The target is a DUF6176 family protein from Actinomycetes.

Target sequence: MPPSVPSGMRLELSRARVLPGAEDLAREWMDMLNRRQDECVKTLSIERCAFESWFLHTESDGVTWIYWFGLTGEGGEPIDVESRLDHDHMDYMRRVKEPGWEEMQPMFMLTPDHIRAALETWGTTGMAHPTPTHHRPHRTSS

Starting minibinder sequence: SIPERSKAESQRVYDTAVGGIRKLKARGHSDEEVESAKQYIKNALYFYWPEFFTPEQAAVISAL

Here is the predicted structure of the unmutated complex.
């Protein structure tokens, strides 16, 4: 990781080929994620994901690629066997793209200081939840 | 998100997923729900870690 990436975090840009003829299905997949954004947000703390984004791009040779850009901390759980969202997400992925990912080299990252401080908390402490202020019990995230 | 692409992380997630399927069965989830979860796990392991997920591991998941 470049020194500009917060400690304990991984910056990533990755891509995979969209299967020929699956380009409209790839758009349907992204539409599903946008419609279910509130469900998607609930997965971020368990996955230790500070942000993520998906891109589609068609190269000059006509091949469409799907890109993932995000920042993750340590100790995330990427798999939830009971999540209907994750089942649907993985079913789209299987039908849309080739298996695996081409990872690009991270070179530089920049954020305002208050955002960087929040990211460092995610990357170094393993905490997925804010400190309680009202003495209500909270489960420890893992 | 996209998990770390290491053999160690693939193995950790495989072990967790096997445990997760066993818990679904122990909690009395239907055969249909259990089979759906098995297919989801095999797809996730193959699409995130195609280099590390083995046919032997897939067979273990299928037999749970």
């Amino acid at each position: 990781m470049p020194p500009s990436v917060p400690s304990g975090m991984r910056l990533e840009l990755s891509r995979a080929r969209v299967l020929p003829g699956a380009e409209d299905l790839a758009r349907e997949w992204m539409d599903m994620l946008n419609r279910r954004q509130d469900e998607c947000v609930k997965t971020l703390s368990i996955e230790r994901c500070a942000f993520e984004s998906w891109f589609l791009h068609t190269e000059s040779d006509g091949v469409t690629w799907i890109y993932w850009f995000g920042l993750t901390g340590e100790g995330g759980e990427p798999i939830d066997v009971e999540s209907r969202l994750d089942h649907d997400h993985m079913d789209y992925m299987r039908r849309v793209k080739e298996p695996g990912w081409e990872e690009m080299q991270p070179m530089f990252m920049l954020t305002p200081d208050h955002i960087r401080a929040a990211l460092e908390t995610w990357g170094t402490t393993g905490m997925a939840h804010p400190t309680p202020t009202h003495h209500r019990p909270h489960r420890t995230s893992s | 998100s996209i998990p770390e692409r290491s053999k160690a992380e693939s193995q950790r997630v495989y072990d967790t997923a096997v445990g997760g399927i066993r818990k679904l069965k122990a909690r009395g989830h239907s055969d249909e729900e259990v089979e759906s979860a098995k297919q989801y796990i095999k797809n996730a392991l193959y699409f995130y870690w195609p280099e590390f997920f083995t046919p032997e591991q897939a067979a273990v998941i299928s037999a749970l």

All structures, and the effect of every mutation, come from computational prediction rather than measurement.

## Mutant 1: F47Y

Phe47, in the binder's second helix, lies against target Met93, Arg94 and Lys97 to Pro99, and shares a backbone hydrogen bond with Gly100. With tyrosine, predicted affinity rises, and F47Y is carried forward. The ring keeps most of its contacts and adds a hydrogen bond to the target's Arg94 backbone, while binder Thr16 settles against target Pro78 and Ile79. Either change may contribute.

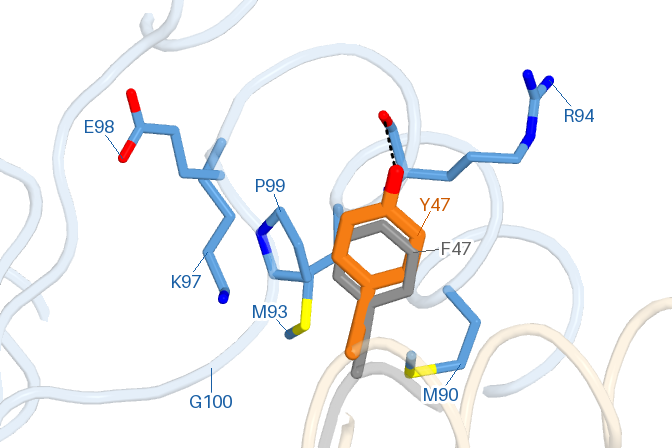
F47Y beside target Met93, Arg94 and Pro99, with the old side chain gray, the new one orange and target residues blue. These views use one predicted model apiece and draw its polar contacts as dashes; the text counts only contacts that most of the models share.

## Mutant 2: T16V

Thr16, in the binder's first helix, rests on target Pro78 and Ile79. Valine is predicted to be tolerated, without benefit, so threonine stays. The new side chain only grazes target Glu77, but binder Arg12 gains a salt bridge to that residue, which may offset the lost packing.

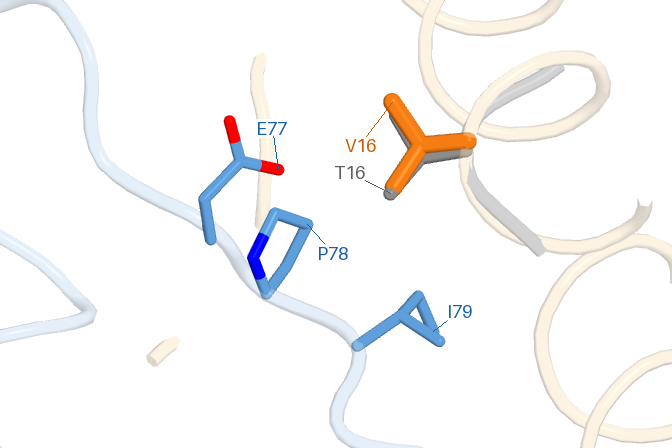
T16V with target Glu77, Pro78 and Ile79.

## Mutant 3: Y48N

Binder Tyr48, in helix 2, contacts target Met90, Met93 and Trp101. Asparagine is predicted to be advantageous and joins F47Y in the best design so far. It trades that packing for a hydrogen bond to Trp101, suggesting that a compact polar group suits this spot better than a bulky ring.

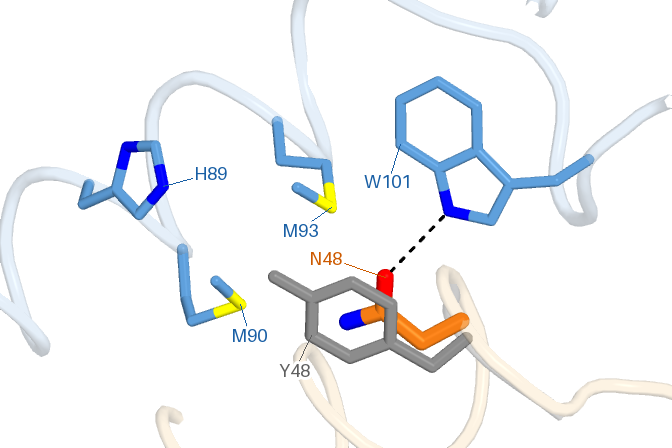
Y48N with target Met90, Met93 and Trp101.

## Mutant 4: L24K

Leu24, in binder helix 1, sits against target Val81 and Glu82. Predicted affinity falls sharply with lysine, which is discarded. Lysine forms a salt bridge with Glu82 but leaves Val81, and binder Arg27 loses its own bridge to Glu82. The mutation probably sacrifices hydrophobic contact merely to replace one ion pair with another.

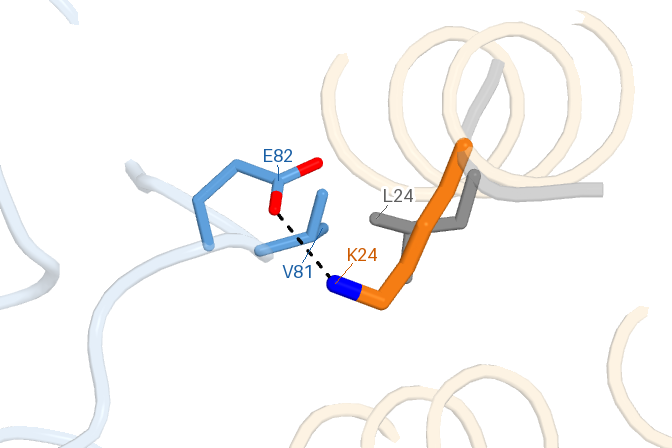
L24K with target Val81 and Glu82.

## Mutant 5: Y46M

Tyr46, in binder helix 2, leans on target Pro99. Methionine is predicted to be damaging, and tyrosine is retained. The replacement finds no stable contact with the target, perhaps because a flexible chain cannot reproduce the fit of tyrosine against the proline ring.

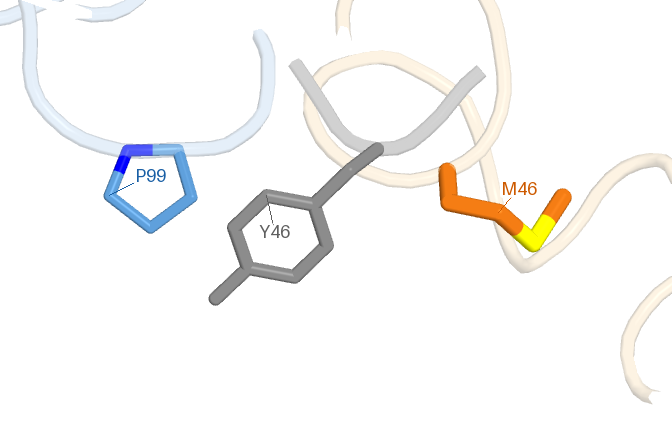
Y46M with target Pro99.

## Mutant 6: L24M

Binder Leu24, which touches target Val81 and Glu82, now becomes methionine. Predicted affinity rises, making F47Y+Y48N+L24M the best design so far. Methionine keeps both contacts, and farther away target Glu103 gains packing from binder Ile2 and a salt bridge from binder Arg5. A pliable, uncharged chain may fit Val81 better, although the local contacts show no clear difference.

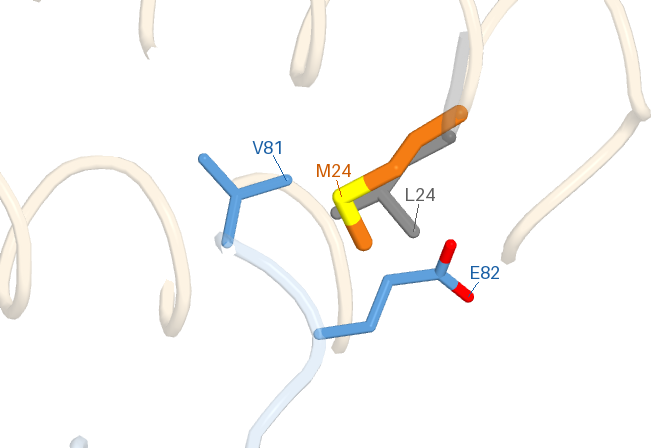
L24M with target Val81 and Glu82.

## Mutant 7: Y46F

This mutation removes only the hydroxyl from binder Tyr46, the neighbor of target Pro99. It is predicted to be severely damaging and is not kept. The binder can no longer be placed reliably on the target. The hydroxyl appears to matter, but the contacts do not explain why, or why phenylalanine fares worse than methionine.

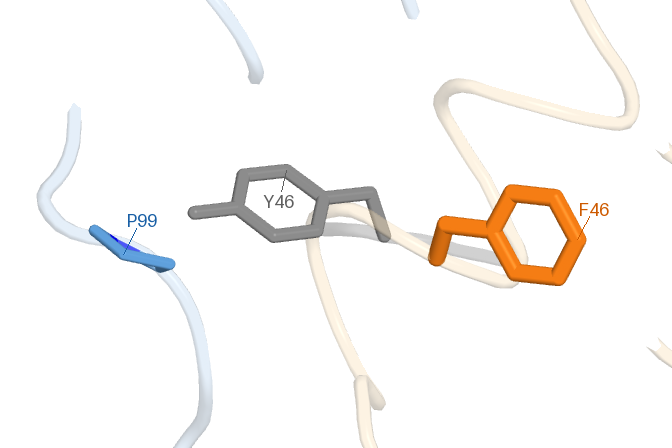
Y46F with target Pro99.

## Mutant 8: V13L

Val13, in binder helix 1, meets target Pro78 and Ile79. Leucine brings a large fall in predicted affinity, so valine stays. The longer residue touches only Pro78, and binder Ile2 and Arg5 lose their contacts with target Glu103. Leucine may be too bulky to let the helix seat closely against this loop.

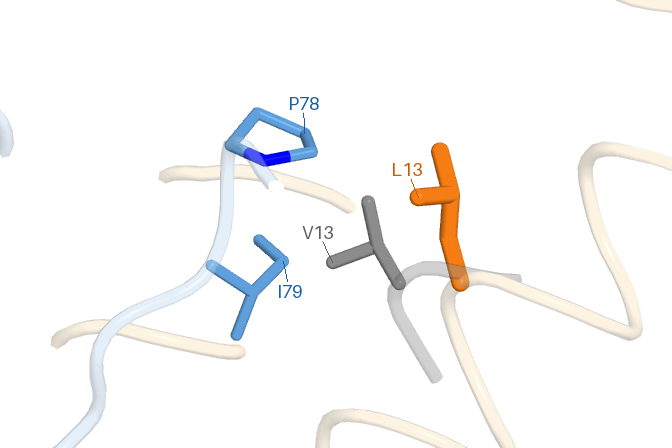
V13L with target Pro78 and Ile79.

## Mutant 9: I41A

Ile41, in binder helix 2, makes hydrophobic contact with target Ile79 and Val81. Predicted affinity is essentially unchanged with alanine, which is not adopted. Alanine only brushes Ile79, but binder Ala17 now contacts that residue and may partly compensate.

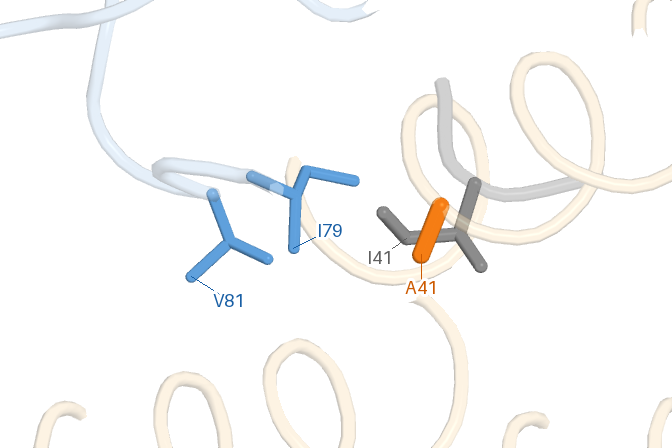
I41A with target Ile79 and Val81.

## Mutant 10: Y47E

Binder Tyr47 lies against target Met93, Arg94 and Pro99, and its backbone hydrogen-bonds to Lys97 and Gly100. With glutamate, predicted affinity falls steeply, and the mutant is dropped. No dependable binding arrangement emerges. The likely cause is the loss of a broad aromatic surface, together with the cost of burying a charge beside methionine and proline.

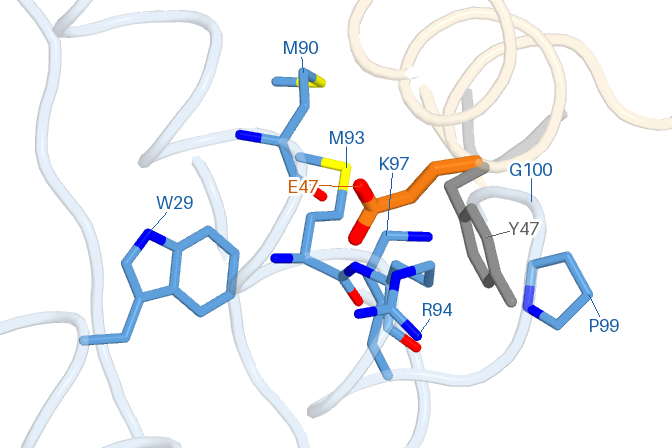
Y47E, laid onto the earlier design's pose, with target Met93, Arg94, Lys97, Pro99 and Gly100.

## Mutant 11: R12Y

Arg12, in binder helix 1, hydrogen-bonds to the backbone of target Gly76 and rests on Pro78. Tyrosine is predicted to be highly damaging, so arginine remains. The ring keeps the Pro78 contact but not the hydrogen bond, and binder Ile2 separates from target Glu103. A rigid, neutral ring may suit this acidic loop poorly, though these few changes do not fully explain so large an effect.

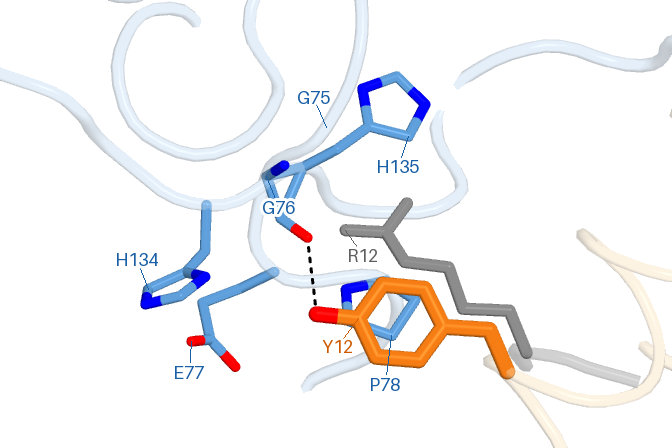
R12Y with target Gly76, Glu77 and Pro78.

## Mutant 12: S6R

Ser6, early in binder helix 1, scarcely reaches target Glu103. Arginine is predicted to be advantageous and is added to the best design so far. It makes only glancing contact with target Trp101 and Glu103. Elsewhere, binder Asn48 gains contact with target Met93, and binder Arg12 loses its bond to target Gly76. Attraction between the added positive charge and Glu103 is a plausible reason for the gain, although no salt bridge forms.

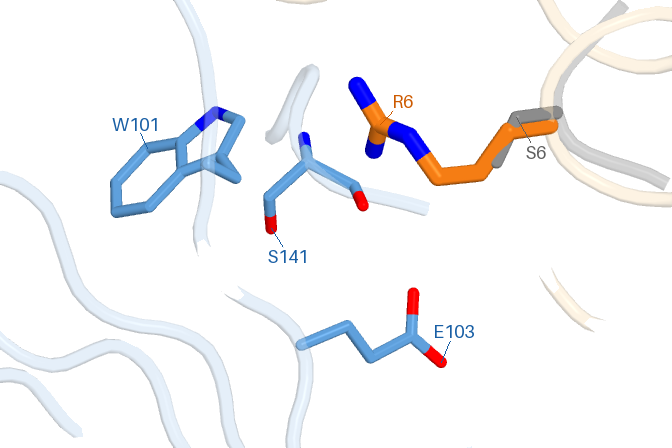
S6R with target Trp101 and Glu103.

## Mutant 13: R5H

Arg5, in binder helix 1, forms a salt bridge with target Glu103 but also lies against the like-charged target Arg10. Histidine leaves predicted affinity about level and is not carried forward. It touches and hydrogen-bonds to Arg10, so relief from repulsion may balance the lost salt bridge.

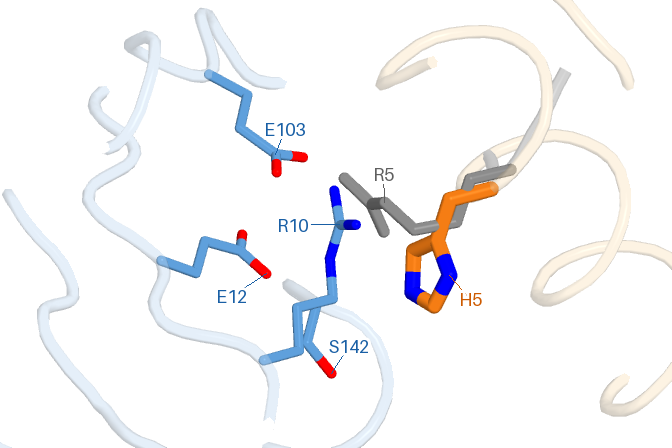
R5H with target Arg10, Glu12 and Glu103.

## Mutant 14: Y40L

Tyr40, in binder helix 2, spans target Ile79, Val81, Asp86, His87 and Met90 and hydrogen-bonds to the Asp80 backbone. Predicted affinity falls with leucine, and tyrosine is kept. Leucine preserves most of the packing but misses Ile79 and cannot make the hydrogen bond, suggesting that the site rewards tyrosine's reach and polar tip.

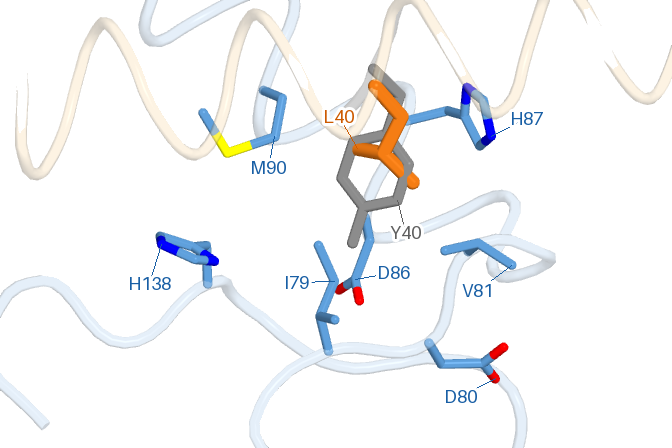
Y40L with target Ile79, Asp80, Val81, Asp86, His87 and Met90.

## Mutant 15: R5N

Binder Arg5, paired with target Glu103 and close to target Arg10, is shortened to asparagine. The mutation is predicted to be tolerated, and the best design so far is unchanged. Asparagine makes no persistent target contact, which supports the idea that attraction and repulsion roughly cancel for arginine here.

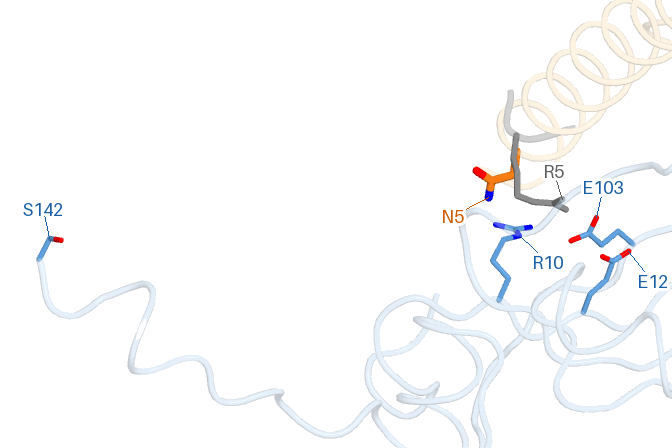
R5N with target Arg10, Glu12 and Glu103.

## Mutant 16: R6K

Binder Arg6, lightly touching target Trp101 and Glu103, becomes lysine. Predicted affinity holds steady, and arginine is retained. Lysine lies against Glu103, forms a salt bridge with it and hydrogen-bonds to the Trp101 backbone. Since these closer contacts bring no evident gain, positive charge may matter more than exact geometry.

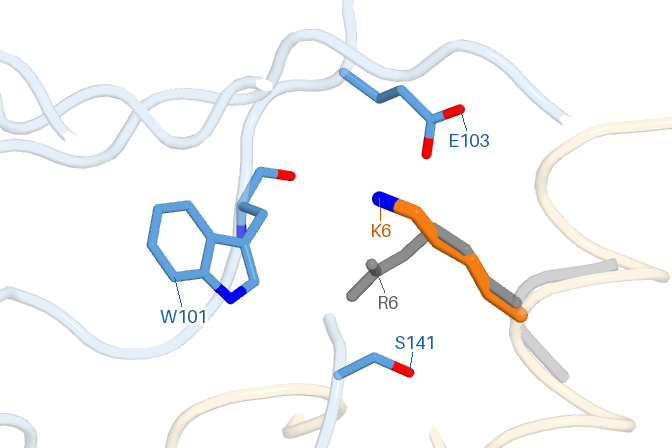
R6K with target Trp101 and Glu103.

## Final design and target preferences

The best design overall is F47Y+Y48N+L24M+S6R. Its interface is modelled with confidence, and its predicted affinity is far above that of the start.

Final sequence: SIPERRKAESQRVYDTAVGGIRKMKARGHSDEEVESAKQYIKNALYYNWPEFFTPEQAAVISAL

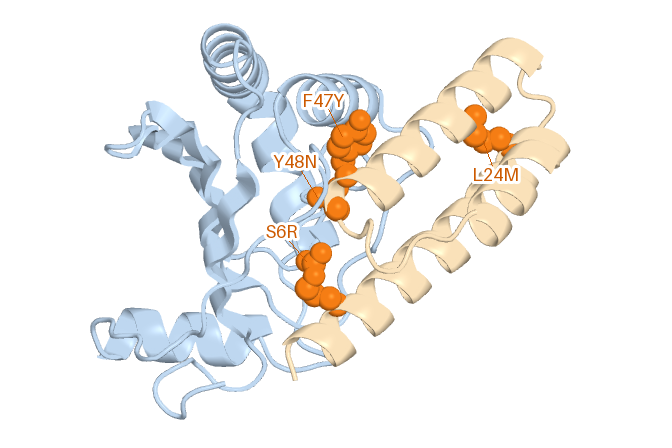
The final complex, with the target pale blue, the binder pale orange and the side chains that differ from the start as orange spheres.

On binder helix 2, the predictions favor three tyrosines: Tyr40 reaching from the target's Ile79–Val81 loop to His87 and Met90, Tyr46 on target Pro99, and Tyr47 against target Met93, Arg94 and Pro99. Next to them, position 48 does better with a small polar asparagine, bonded to target Trp101, than with another tyrosine.

On binder helix 1, they favor arginine at 12 and compact valine at 13 against target Pro78. Position 24 is best filled by an uncharged methionine that covers target Val81 while binder Arg27 pairs with target Glu82. Position 6 benefits from either arginine or lysine near target Glu103. Binder positions 5, 16 and 41 accept the replacements tried, despite losing contacts.

The predictions disfavor a charge in place of packing (lysine at 24, glutamate at 47), a bulkier or stiffer residue by the target's Pro78 loop (leucine at 13, tyrosine at 12), and the loss of tyrosine at 40 or 46, where even the conservative Y46F is costly.